A binder for this site on a PemK/MazF family toxin from Nocardia had to cover greasy side chains on strands and loops while also accommodating the serines and arginines beside them. Burying nonpolar surface is generally favorable, but a polar group that loses its water needs a new partner.

Target sequence: MRQGELWMAASSLFGQERRVVLLDADAVVQQNPLLVVALVHPGDEVPAAHRLLSVPIPGTPHVIALYDITIYRRTSLVTYEGVIGGETLEQVKVGMRARFDL

Starting minibinder, 86 residues: SLKKKIERANKKQLKILKQQAKELRKQAKALKVTEKNKGKIKQLYDMLDEAEEILDIMEAINGSTLTLYNMSNILGRIAAFIKEIQ

In silico complex, binder last:
């Protein structure tokens, strides 16, 4: 596992499987039993107030929701769905810096 | 050091969150089980079990401020779910 991977995650806390992007650095993702993730939502479901914290995934109708960050256990990641491109990952990093004033 | 002050505050917050989880489990045990709600009550206990497991992991790895904030939100979801059953 590495930063920017896409997964379907399953947890009793949320009732249904949800698509997520791994946000933690590679060293953290590879070792930590708890992972910080952003939810992936359909782009047409993004509230107007949160558009600046939405990163489109090219070639899909989906966005990475930096306004919707949560935690999952490593063991809650069920299905690997690929990895976001390098430009998309850079936009995620820019959004995280902006959200947390880094 | 600032790092040590943050770690001390995070350990205090973790203790508060663990006590909140215990209180939520007490509320769950006080719910009257019926044929109509027994599926939701099972789901509630599954949620509590997972939340308590995450809290134990956070204690073992000294969970970060961001993970503690997210855990607070998770406990809020459980509290809302209890209210829906009531």

All structures and binding outcomes described here were computed with a model, and none was measured.

The binder met the target through its second and third helices. The second ran past the target's S11–L13 loop, R73, L34 and P33, while the third lay against the target's V36, T70, I71, L13 and F14. Substitutions always refer to the binder, and each variant was built on, and compared with, the best design so far.

The first variant was M47L+N70T. Binder M47 had rested on target L13, and N70 on target T70 and I71. When the pair was introduced, predicted binding was greatly weakened. No reliable pose emerged, so there were no new contacts to explain the loss or apportion it.

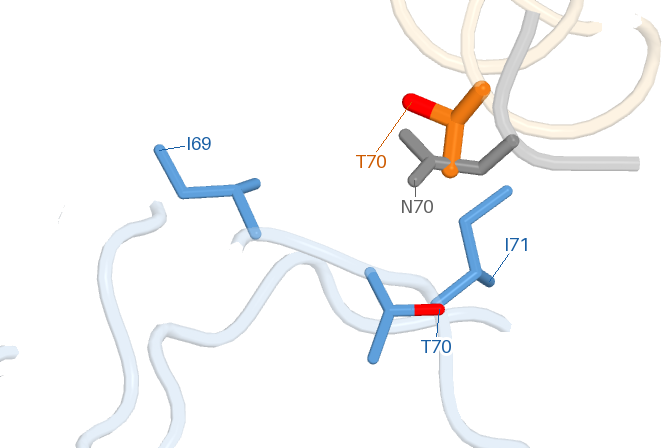
N70T near target I69, T70 and I71, with the old side chain in gray, the new one in orange and target residues in blue. Dashes in these pictures mark polar contacts in a single prediction; the text counts only contacts that most of the models share.

In E50S+M58E, binder E50 had hydrogen-bonded to target S11 and the S12 backbone, touched L13 and formed a salt bridge with R73, while binder M58 had covered target L34. The model suggested far lower affinity and could not place the binder with confidence. Serine is probably too short to span those polar partners, and glutamate would put a charge against a leucine.

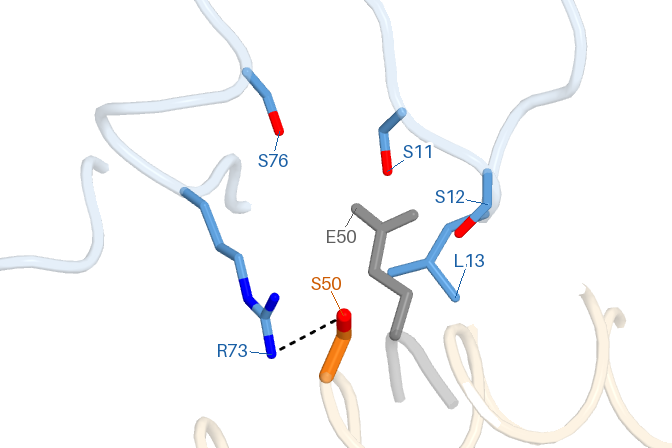
E50S near target S11, S12, L13 and R73.

I57Q+T67L changed an isoleucine lying against target P33, L34 and R73, and a threonine touching target I71. The predicted stability of the complex was about the same. Q57 kept only target L34, L67 reached target V36 as well as I71, and binder R77 lost its hydrogen bond to the target's L13 backbone. Gains and losses may have cancelled, and the starting design was retained.

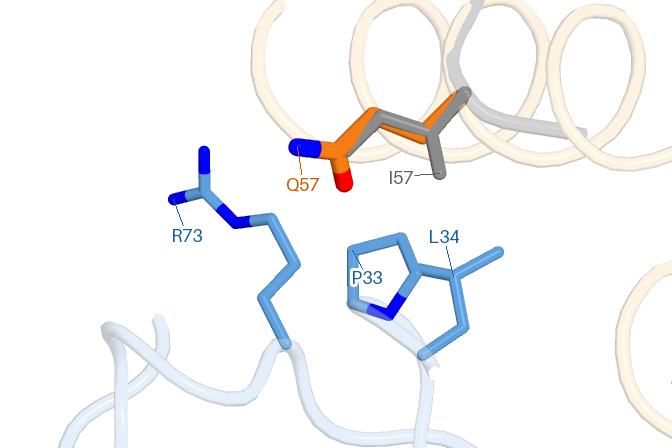
I57Q near target P33, L34 and R73.

In D46W+I78K, binder D46 had only grazed target S12, and I78 had leaned on target L13. Predicted affinity was reduced. The pose was uncertain, leaving open whether the bulky tryptophan or the charge beside a leucine was responsible.

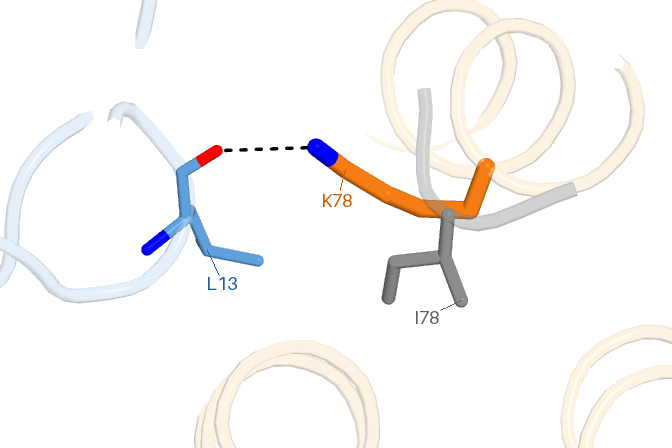
I78K near target L13.

E50S+I78V shortened both the glutamate linking target S11, S12 and R73 and the isoleucine on target L13. With these substitutions, modelled binding was much weaker, and no dependable pose was found. E50S had now accompanied large losses with different partners, which cast suspicion on it.

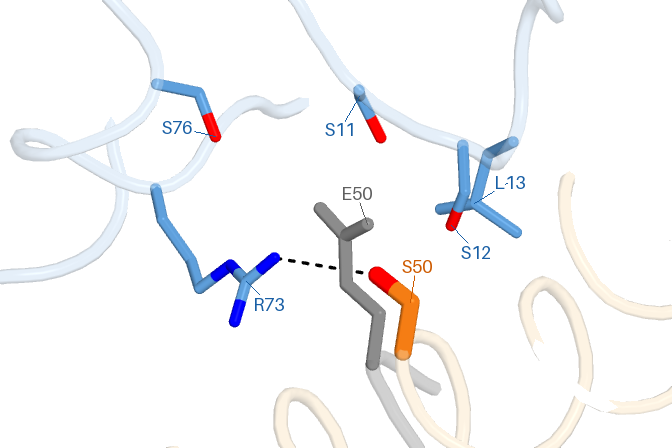
E50S beside the target's S11–L13 loop and R73.

T67I+N70L replaced polar residues on the third helix: T67 had touched target I71, and N70 target T70 and I71. The model put affinity far higher than before, and this became the best design so far. I67 stayed on target I71, while L70 spread across target V36, I69, T70 and I71, although binder L66 lost target V36. The old side chains had made no hydrogen bonds to the target, so nonpolar replacements probably suited this largely greasy strand surface better. The contacts pointed to L70, but neither substitution was tested alone.

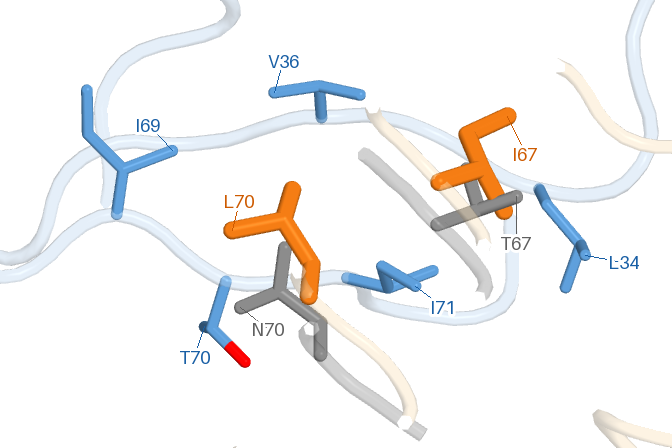
N70L and T67I near target L34, V36, I69, T70 and I71.

M47L+E53D+I78L altered binder M47 and I78, both on target L13, and E53, which formed a salt bridge with target R73. The complex was predicted to be strongly destabilized. No trustworthy pose remained to show why. Each exchange preserved chemical class, a reminder that similar side chains still differ in reach and shape.

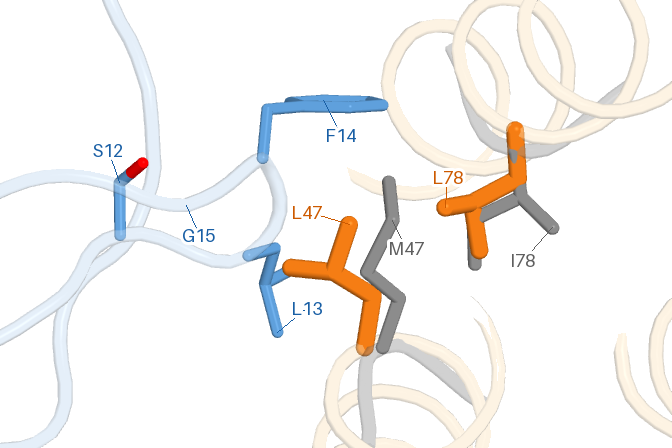
M47L and I78L near target S12, L13, F14 and G15.

In I57E+I61V+I78K, binder I57 had touched target P33, L34 and R73, I61 had touched target P33, and I78 target L13. Computed affinity fell. E57 gained a salt bridge to target R73 but left P33, which V61 still reached. K78 hydrogen-bonded to the target's L13 backbone, and binder R77 came off target F14. The new polar links apparently did not repay the lost packing and the cost of stripping water from charges.

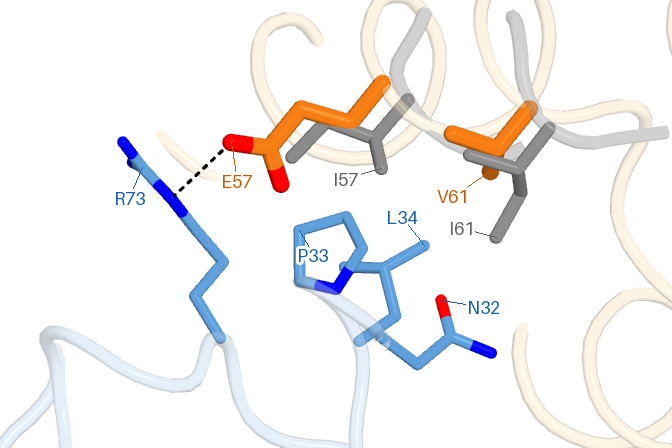
I57E and I61V near target N32, P33, L34 and R73.

L70Q+I74W changed the leucine covering target V36 and I69–I71, and the isoleucine between target L13 and I71. Once both were introduced, predicted binding weakened sharply. Q70 merely brushed target I69 and T70. W74 added target F14, but binder M58 lost target L34 and binder I57 lost target R73. An amide probably covered the strands poorly, and the large ring may have shifted the binder.

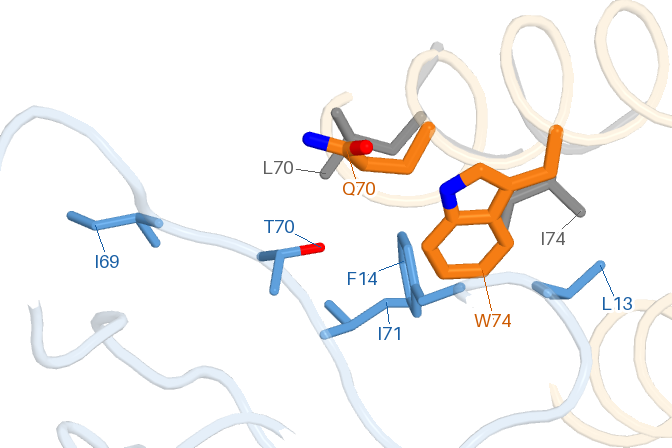
I74W and L70Q near target L13, F14, I69, T70 and I71, with the old binder laid onto the new pose.

E53Y+L70Y put tyrosines in place of a salt-bridge partner of target R73 and the leucine on target V36 and I69–I71. The model suggested lower affinity. Y53 lay against target R73 without the charge pairing. Y70 kept target I69 and T70 and hydrogen-bonded to target R99, but gave up V36 and I71, while binder I78 left target L13. The flat ring seemed to fit the strands less well than leucine.

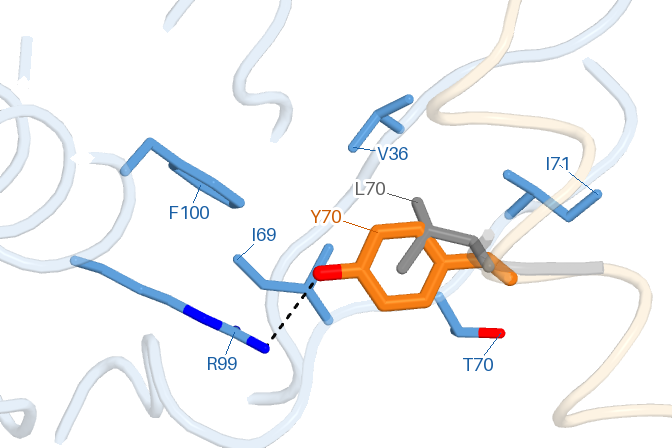
L70Y near target V36, I69, T70, I71 and R99.

In E50S+I54N, binder E50 had tied the target's S11–L13 loop to R73, and I54 had sat on target L34 and R73. The modelled complex was destabilized. Both new residues hydrogen-bonded to target R73, but the salt bridge from position 50, its bonds to the target serines and the packing of position 54 on target L34 were gone. Neutral hydrogen bonds to the arginine appeared to be a poor exchange.

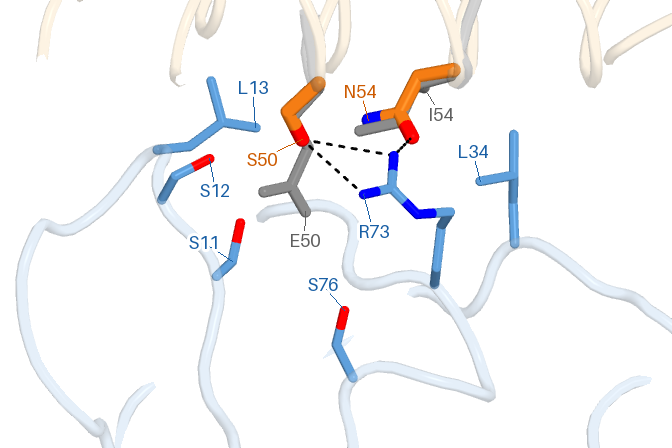
E50S and I54N near target S11, S12, L13, L34 and R73.

E50H+I54D+I57K replaced that same glutamate and the isoleucines on target L34 and R73, of which I57 also touched target P33. Predicted affinity was greatly reduced. H50 made no bonds to the target serines. D54 formed a salt bridge with target R73, but K57 brought a positive charge close to it, and binder R77 and I78 lost target F14 and L13. Repulsion, charges against target L34 and a looser hold on the loop could all have contributed.

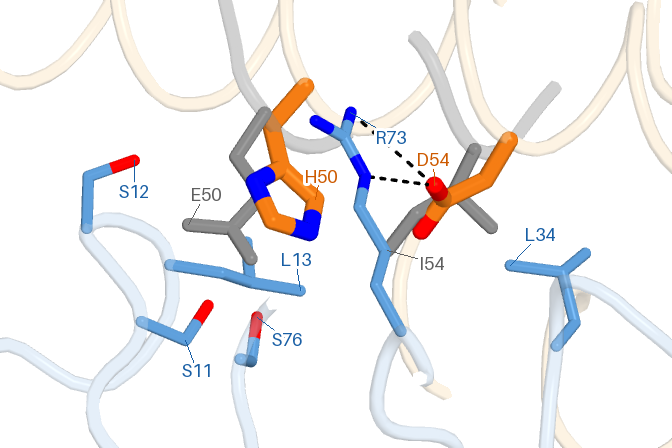
E50H and I54D near target S11, S12, L13, L34 and R73.

E50T+E53V exchanged both glutamates that paired with target R73, including the one bonded to target S11 and S12. With this pair in place, binding was predicted to weaken. T50 hydrogen-bonded to target S12 and touched L13, and V53 rested on target R73. Neither could balance the arginine's charge, a likely reason for the loss.

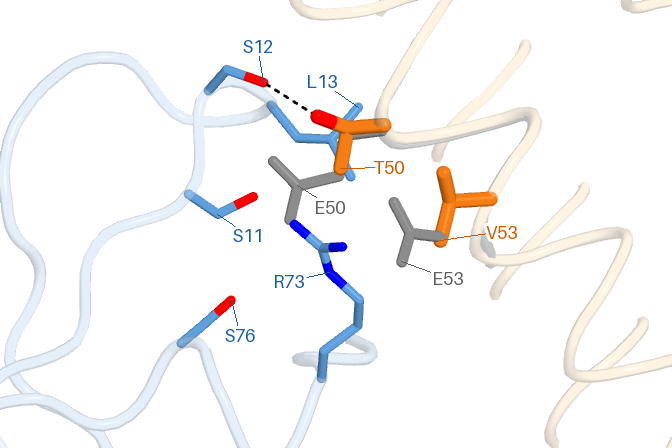
E50T and E53V near target S11, S12, L13 and R73.

E50H+L70Y combined changes at the glutamate spanning target S11, S12 and R73 and the leucine on target V36 and I69–I71. The model left affinity far lower than before and gave no convincing pose. Each substitution had already appeared in a weaker variant, so both may have mattered.

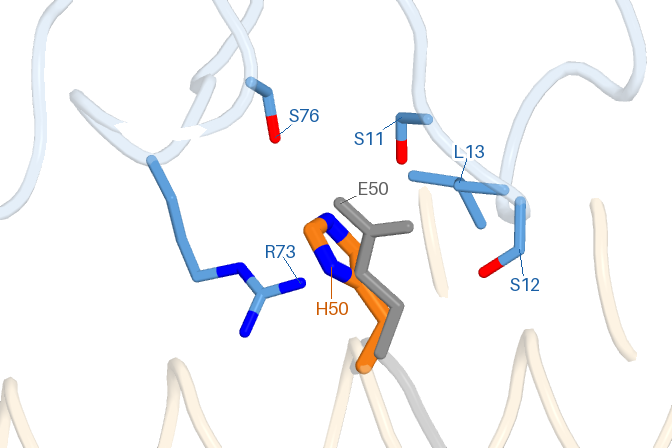
E50H near target S11, S12, L13 and R73.

E50I+L70I placed isoleucine at those same positions, facing the target's serine loop and R73 in one case and its strands in the other. The complex was computed to be much less stable, again without a clear pose. Isoleucine cannot hydrogen-bond through its side chain and branches closer to the backbone than leucine, but the change at 50 obscured any effect at 70.

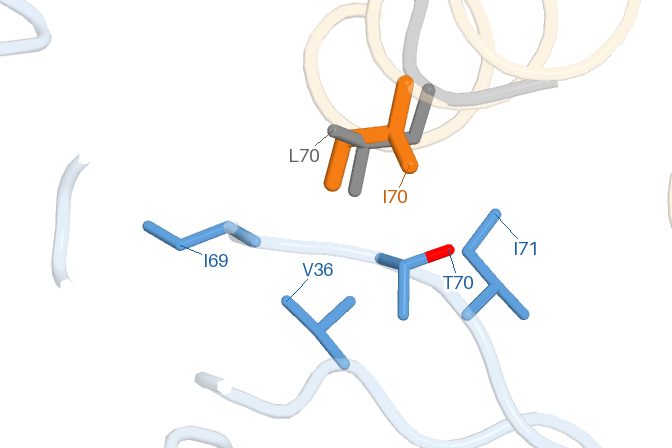
L70I near target V36, I69, T70 and I71.

In L2R+I54M, binder L2 on the first helix had no steady contact with the target, whereas I54 had touched target L34 and R73. Predicted affinity improved, making this the best design so far. R2 also made no lasting contact. M54 kept target L34 and R73 and extended to I71, and binder M47 gained target S12, though binder I57 lost target R73 and I67 lost target I71. Methionine's longer, flexible nonpolar chain plausibly filled the space better, but an indirect effect of L2R could not be excluded.

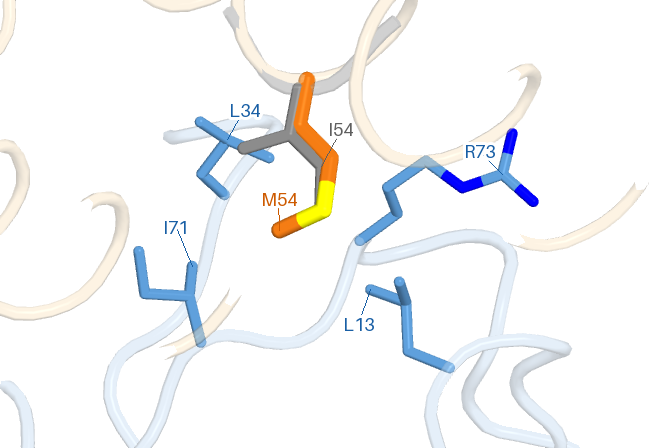
I54M near target L13, L34, I71 and R73.

E50N+I74T changed the glutamate bound to target S11, S12 and R73 and the isoleucine on target L13 and I71. When they were introduced, modelled binding was greatly weakened. N50 kept only a hydrogen bond to target R73, and T74 touched only target L13. Binder L70 lost target T70 and binder I78 lost target L13. A new salt bridge from binder R77 to target D68 apparently could not offset the thinner polar network and packing.

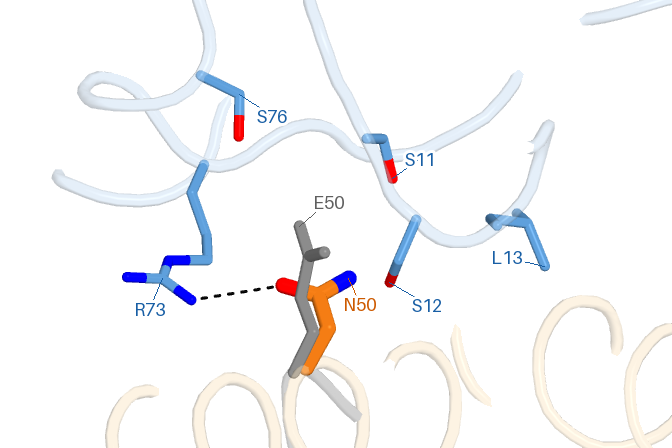
E50N near target S11, S12, L13 and R73.

In M58I+G76N+I78V, binder M58 had covered target L34, G76 had no regular target contact, and I78 had touched target L13. The model suggested higher affinity, and the variant became the best design so far. I58 stayed on target L34, N76 made no steady contact, and V78 hardly reached target L13. Binder I57 regained target R73, and binder I67 and M71 settled onto target I71. The helices may have seated more closely, but the contacts did not reveal which substitution helped.

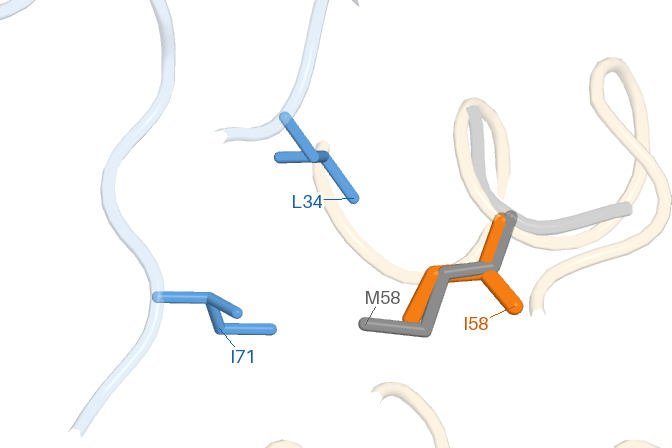
M58I near target L34 and I71.

That design was the best overall, with a confidently modelled interface and far stronger predicted binding than the start. It carried L2R+I54M+M58I+T67I+N70L+G76N+I78V.

Final sequence: SRKKKIERANKKQLKILKQQAKELRKQAKALKVTEKNKGKIKQLYDMLDEAEEMLDIIEAINGSTLILYLMSNILNRVAAFIKEIQ

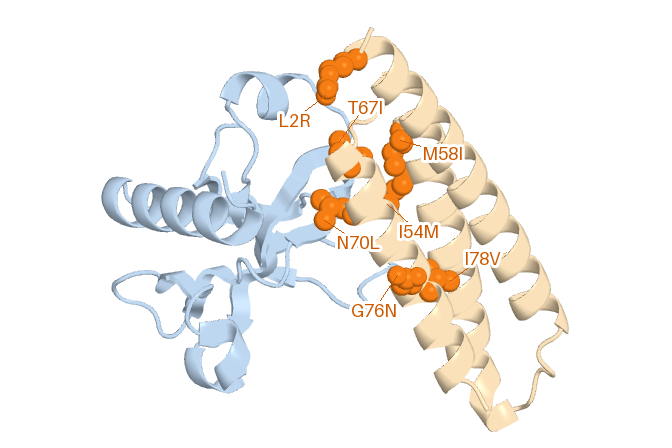
The whole final complex, with the target in pale blue, the binder in pale orange and side chains that differ from the start as orange spheres.

For this target, the predictions favored a broad nonpolar face beside a compact acidic anchor. The anchor was binder E50, long enough to link target S11, the S12 backbone and R73, with binder E53 also pairing with R73. Every variant that replaced E50 was predicted to bind less well, although each carried other substitutions too.

On the nonpolar face, the predictions favored leucine at binder position 70 over target V36 and I69–I71, with I67 and M71 on target I71. They favored methionine at 54 between target L34, I71 and R73, isoleucines at 57, 58 and 61 over target P33 and L34, and M47 and I74 against target L13. Position 78 tolerated a smaller valine, and 57 tolerated glutamine in one combination.

The predictions argued against removing the glutamates, placing polar or aromatic residues at 70, putting polar residues at 54, and introducing charges at 57, 58 or 78. New hydrogen bonds and salt bridges did not rescue variants that gave up the E50 network or the surrounding nonpolar packing.